Client: A tryptophan sits just past the end of a strand in the target, a tautomerase, at the site covered by this 87-residue minibinder.

Target sequence: MPIVRVELWPGRPQESKEKLAKAITDAMVENIGCPAQAVTVLFDEVPKENWAIGGELCCNLFRDIK

Starting binder: DNDDDIRIRIVIIEIKDDDDDDGETYYLIIATARLKGKKVKATALIKNDGDDTLIVAVALVLAVILLLLLKKPNGDSEVEIKILIKQ

A model of the two together, with the target as the first chain:
């Protein structure tokens, strides 16, 4: 059972996540041949202040991004 | 069963080019897939030209890592996809 975990910052509208999940599912079906209902897509939204890269928080690294 | 353990992680980060005063952002997409001890990774940097661009980019990166994962008999792979369009 394929599992796709998408990690991203919060704030993306539900419609955008729906479109992304459908595109990911279609890509899995086309490339590995599993049924669409076997694909699980999880959106793991992590606030910038909870996400560190290289020891620095994303809220400090990407301060000018909405 | 032709697939039982594929695990995929997709990280999406919006970044701003500080050298560009036009306020343009890019998507940094990092995808990792694992199957039966094989690991493939793809990294793409794509100009943020709207929500449809993100969706297409994620699908493309996913297709690439799945192709590498399924076609390589042994070993890990890493590929970098870089698309920058500036005017």
């Amino acid at each position: 059972m394929p599992i796709v975990r998408v990690e991203l910052w919060p704030g993306r509208p539900q419609e955008s996540k729906e479109k992304l999940a459908k595109a990911i599912t279609d890509a899995m079906v086309e490339n590995i041949g599993c049924p669409a209902q076997a694909v699980t897509v999880l959106f793991d939204e992590v606030p910038k202040e909870n996400w560190a890269i290289g020891g620095e928080l994303c809220c400090n690294l990407f301060r000018d991004i909405k | 069963d032709n697939d039982d353990d594929i695990r995929i992680r997709i990280v999406i980060i919006e970044i701003k080019d500080d050298d560009d005063d036009d306020g343009e952002t890019y998507y940094l997409i990092i995808a990792t897939a694992r199957l039966k001890g094989k690991k493939v990774k793809a990294t793409a940097l794509i100009k943020n030209d709207g929500d449809d661009t993100l969706i297409v980019a994620v699908a493309l990166v996913l297709a690439v890592i799945l192709l590498l994962l399924l076609k390589k008999p042994n070993g890990d792979s890493e590929v970098e996809i870089k698309i920058l369009i500036k005017q």

How do they fit together?

Consultant: All structures and binding outcomes here are computed, not measured. The binder's first strand pairs with the target's through backbone hydrogen bonds to I3, R5 and E7, then passes that tryptophan, W9. A binder helix lays I55, V58, L62, L66 and L70 along the target helix, from K19 to I32. Substitutions are always in the binder, and each design builds on the best so far, the parent sequence.

Client: What does I13K+I15V+L62V do?

Consultant: Predicted binding is essentially unchanged, so the parent sequence stays. Lysine 13 still lies against target W9 and W51, trading F62 for I53, while valine 15 keeps target F62. The shorter valine at 62 holds target A27 and M28 but no longer reaches I24.

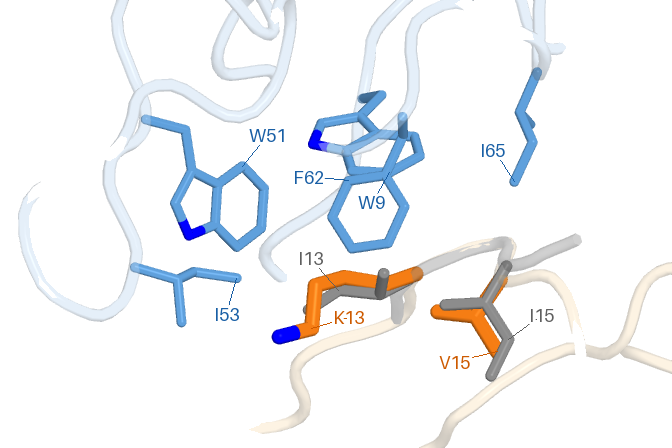
I13K and I15V near target W9, W51, I53 and F62, with old side chains gray, new ones orange and target residues blue. These views use one predicted model apiece and draw its polar contacts as dashes; a bond that most other predictions lack is treated as absent in the text.

Client: And I8V+N48R?

Consultant: Predicted binding is stronger, and this becomes the parent sequence. Valine 8 keeps isoleucine's backbone bonds to target I3 and R5 and its packing against V4 and M28. Position 48 has no lasting contact either way. Elsewhere, binder E14 gains a salt bridge to target R12. The contacts don't reveal which substitution is responsible.

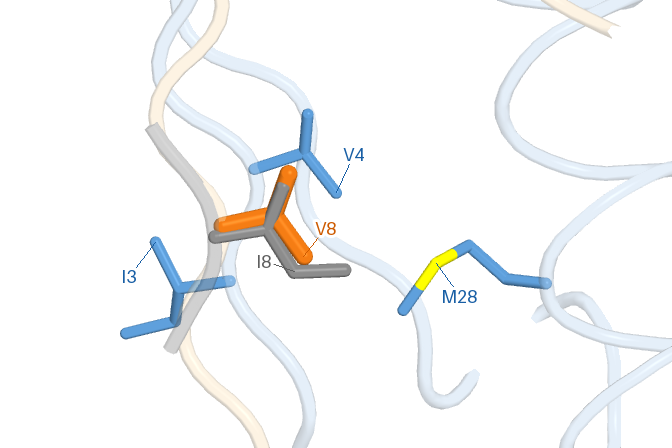
I8V beside target I3, V4 and M28.

Client: How does L54A+A59G+A63F fare?

Consultant: It is predicted to weaken binding. Phenylalanine 63 gains packing against target N31, but alanine 54 gives up most of leucine's contact with target R12. Glycine 59, like alanine, only grazes target A27, and its flexibility may destabilize the binder helix.

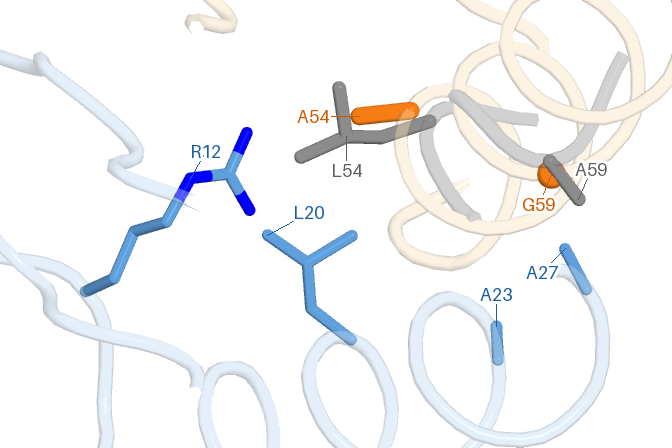
L54A and A59G with target R12, L20, A23 and A27.

Client: What about D3Y+A63V?

Consultant: The pair is predicted to be tolerated, without being carried forward. Tyrosine 3 settles against target P2 and I32 through P35, where aspartate has no stable contact, and valine 63 reaches target N31. Binder V8 loses target M28, however. A wider interface need not be a better one.

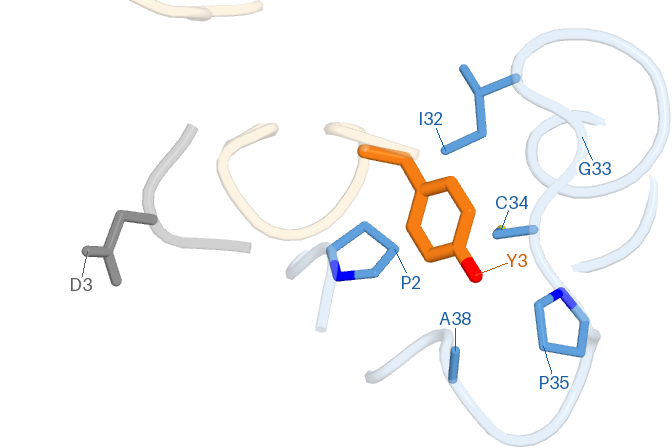
D3Y near target P2, I32, C34 and P35, with the old binder laid onto the new pose.

Client: What happens with R7K+E14Y+K16H?

Consultant: Predicted binding is reduced. Tyrosine 14 meets target W9 but replaces the salt bridge to R12 with a hydrogen bond, possibly a poor exchange beside a positive charge. Histidine 16 picks up target K66, and position 7 still only brushes target I3.

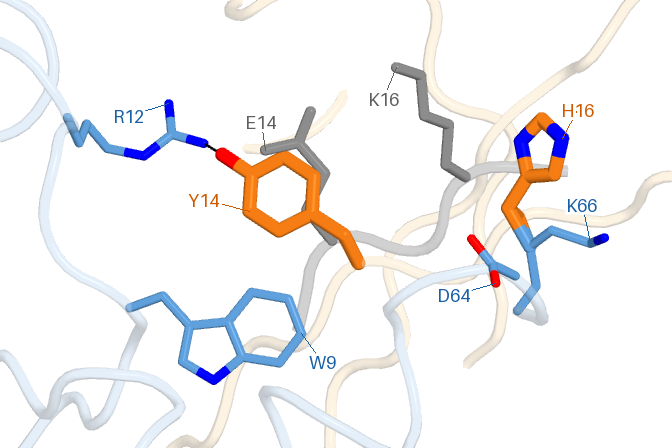
E14Y and K16H with target W9, R12, D64 and K66.

Client: And R9K+V58T+L70Y?

Consultant: Predicted binding is about the same, and the parent sequence stands. Lysine 9 touches target E7 without arginine's salt bridge. Threonine 58, shaped much like valine, keeps target L20 and I24, and tyrosine 70 takes over leucine's contact with target I32.

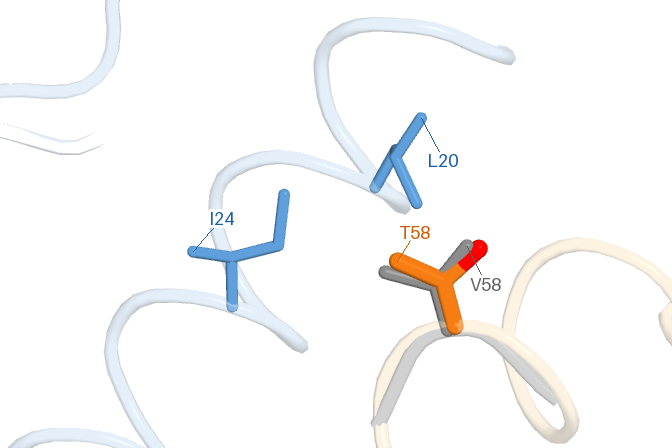
V58T beside target L20 and I24.

Client: What comes of I13L+D22G+A59V?

Consultant: Predicted binding is improved, making this design the parent sequence. Leucine 13 lies against target W9 and W51, where isoleucine touches W9 and F62. Valine 59 rests on target A23, perhaps filling space between the helices that alanine leaves open. Position 22 stays out of the interface, while binder R7 gains packing with target I3 and a hydrogen bond to the M1 backbone. No single substitution can take the credit.

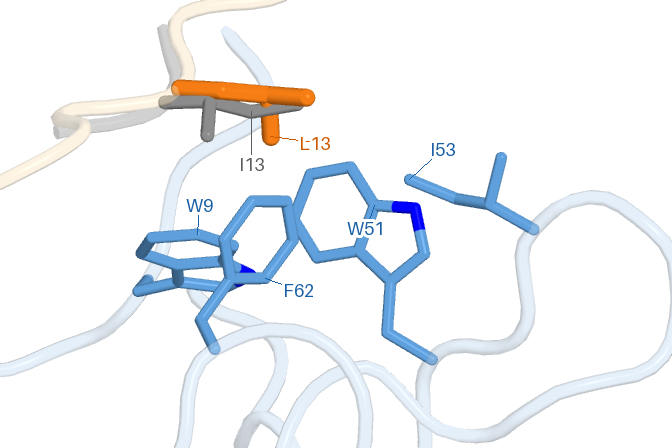
I13L among target W9, W51, I53 and F62.

Client: How about E14D+L62M+L70V?

Consultant: Predicted binding is weaker. Aspartate 14 preserves the salt bridge to target R12, but methionine 62 loses leucine's hold on target I24, A27 and M28, and valine 70 falls short of target I32. Lost hydrophobic packing between the helices is the likely cause.

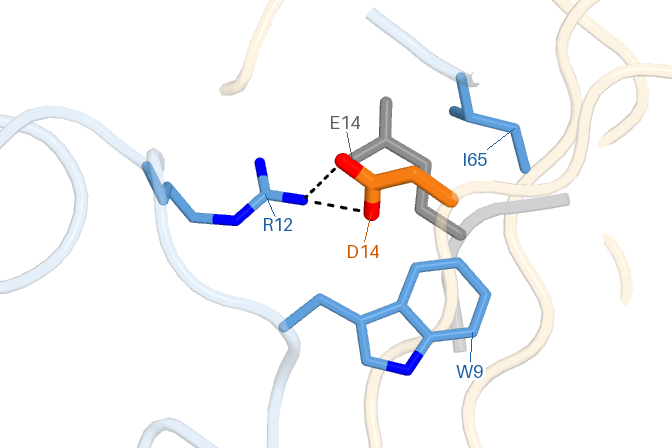
E14D with target W9, R12 and I65.

Client: What does D3Y+L68K give?

Consultant: Predicted binding is effectively unchanged, so neither is kept. Tyrosine 3 again adds contacts around target P2 and P35, and binder V8 again loses target M28. Neither leucine nor lysine at 68 engages the target.

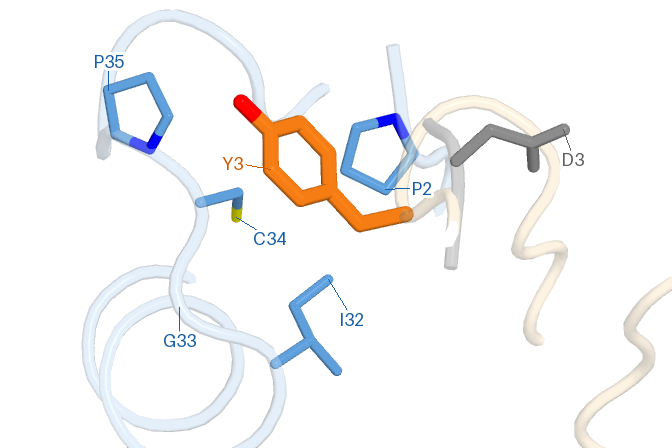
D3Y beside target P2, I32, G33, C34 and P35.

Client: And V8L+V11H+L70F?

Consultant: This is predicted to be severely damaging. The local contacts hardly explain it: leucine 8 keeps target V4 and M28, histidine 11 keeps target E7 and W51 and adds a hydrogen bond to E7, and phenylalanine 70 keeps target I32. Binder L62 does lose target A27 and M28, so the bulkier residues may wedge the helices apart.

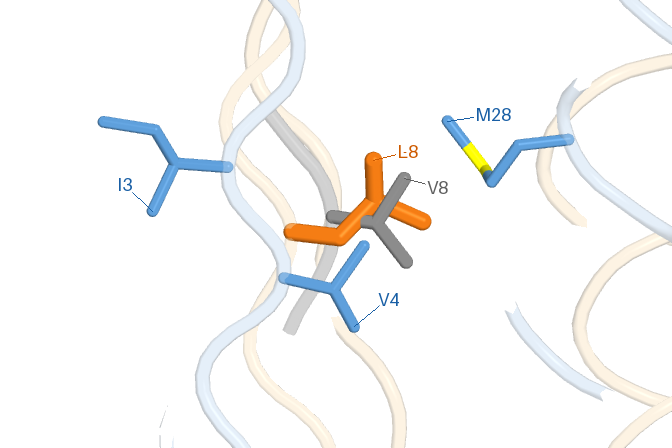
V8L next to target I3, V4 and M28.

Client: What about V8I+L68K?

Consultant: Predicted binding is much weaker. Isoleucine 8 has the same partners as valine, and lysine 68 just skims target N31, but the binder shifts and its R7 loses target M1 and I3. Since L68K is tolerated alongside D3Y, suspicion falls on the extra bulk at 8, though that substitution isn't isolated.

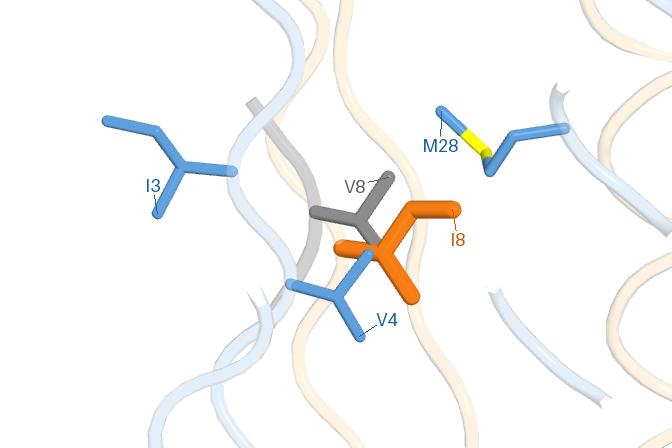
V8I next to target I3, V4 and M28.

Client: How does R7E+L66Q do?

Consultant: It is predicted to weaken binding. Glutamate 7 still touches target I3 but lacks arginine's hydrogen bond to the M1 backbone. Glutamine 66 hydrogen-bonds to target N31 and keeps I32, yet loses M28, which probably prefers a nonpolar neighbor. Binder Y27 meanwhile gains a hydrogen bond to target R12.

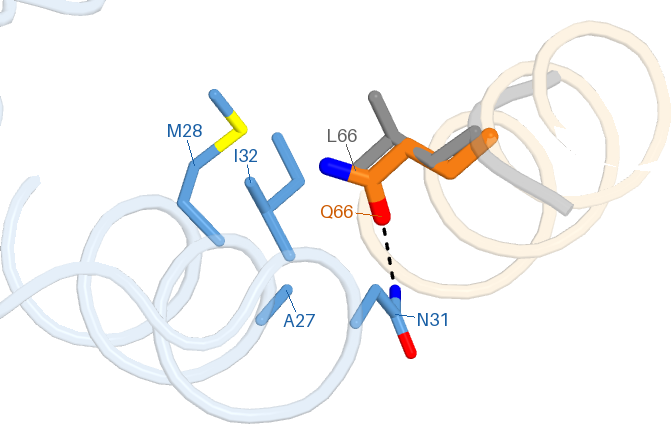
L66Q with target A27, M28, N31 and I32.

Client: And R7E+Y27F+L66Q?

Consultant: Predicted binding is greatly reduced relative to the parent sequence. Positions 7 and 66 behave as in the previous design, so Y27F is the difference. Tyrosine 27 scarcely meets target R12 in the parent sequence, but bonds to it with R7E+L66Q present. Phenylalanine lacks the hydroxyl, which may remove that compensation.

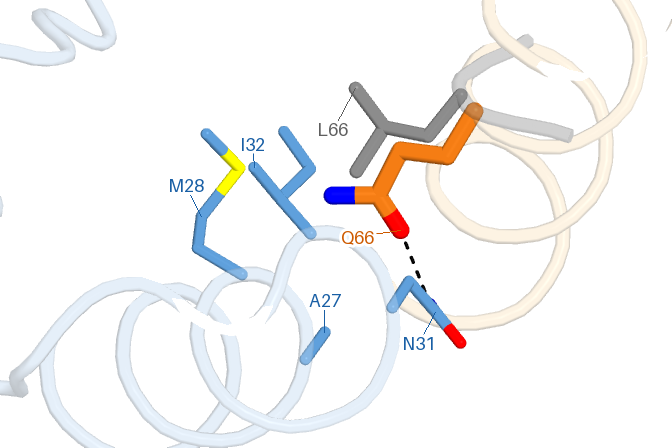
L66Q beside target A27, M28, N31 and I32.

Client: What does R9F+L66I do?

Consultant: The pair is predicted to be damaging. Phenylalanine 9 leans on target R5, giving up arginine's salt bridge and packing with E7. Isoleucine 66 keeps target N31 and I32 but, like glutamine, misses M28, suggesting that leucine's shape matters as well as its hydrophobicity.

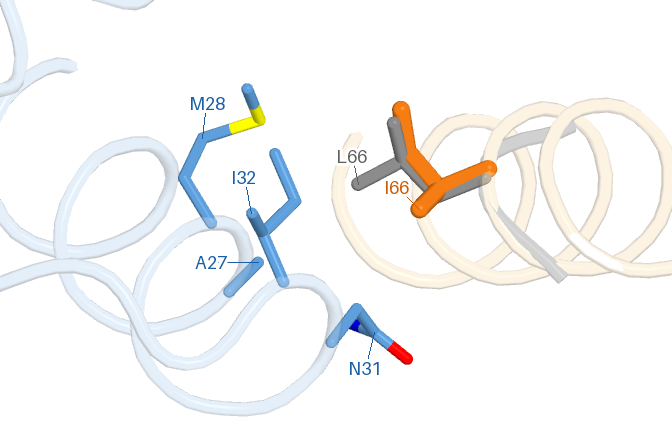
L66I with target A27, M28, N31 and I32.

Client: What about R9N+I10Y+I12D?

Consultant: Predicted binding is far weaker, and no reliable bound arrangement emerges, so the new contacts are unknown. In the parent sequence, I10 and I12 pair with the target backbone and cover its V6, while R9 bridges to target E7. A large ring and a charge plausibly disrupt this nonpolar core.

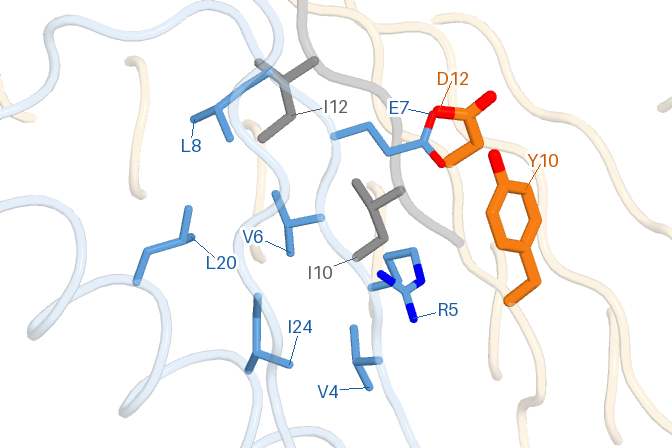
I10Y and I12D laid onto the earlier design's pose, near target V4, V6, E7, L20 and I24.

Client: How does D4V+I6R+D18K fare?

Consultant: It is predicted to weaken binding sharply. Valine 4 loses the backbone bond to target M1. Arginine 6 keeps its backbone bond to target I3 but not isoleucine's packing against I32. Lysine 18 removes a like-charge pairing with target D64, though any benefit appears to be outweighed.

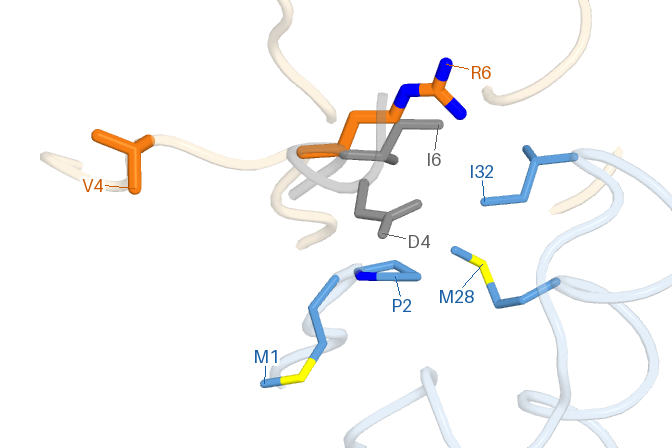
I6R and D4V with target M1, P2, M28 and I32.

Client: And D4L+R9Q?

Consultant: Predicted binding is much reduced. The strand pairing slips: leucine 4 bonds to the backbone of target I3 instead of M1 and nestles against P2 and M28, while binder I6 moves along to target R5. Glutamine 9 hydrogen-bonds to target E7 without a salt bridge. A hydrophobic residue at 4 may encourage this competing alignment.

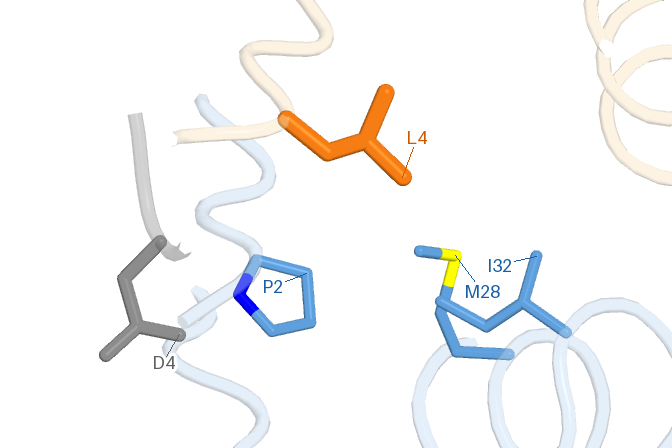
D4L near target P2, M28 and I32, with the old binder laid onto the new pose.

Client: Which design is best overall?

Consultant: The one carrying I8V+I13L+D22G+N48R+A59V. Its predicted binding is stronger than the starting binder's, and its interface is modelled with confidence.

Final binder: DNDDDIRVRIVILEIKDDDDDGGETYYLIIATARLKGKKVKATALIKRDGDDTLIVAVVLVLAVILLLLLKKPNGDSEVEIKILIKQ

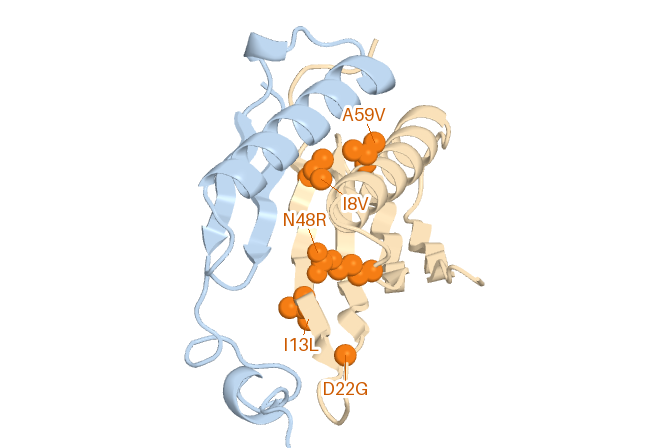
The whole final complex, with the target pale blue, the binder pale orange and side chains that differ from the start as orange spheres.

Client: So what does this target want from a binder?

Consultant: The substitutions come in groups, so individual preferences are inferred. The predictions favor a strand paired with target I3 through E7, with nonpolar side chains at binder positions 6, 10, 11 and 12 and a compact valine at 8. Binder L13 covers the two target tryptophans, and binder R9 and E14 complement target E7 and R12, although lysine is tolerated at 9.

Against the target helix, they favor a hydrophobic face built from binder I55, V58, V59, L62, L66 and L70. Threonine at 58, valine at 62 and tyrosine at 70 appear acceptable, whereas 66 does best as leucine, reaching target M28.

They disfavor designs with extra bulk at binder positions 8 or 10, charge at 6 or 12, a hydrophobic residue replacing D4, an acid replacing R7, or glycine within the helix. Extra contacts from tyrosine at 3 bring no predicted gain, so preserving the strand alignment and the close fit between the helices comes first.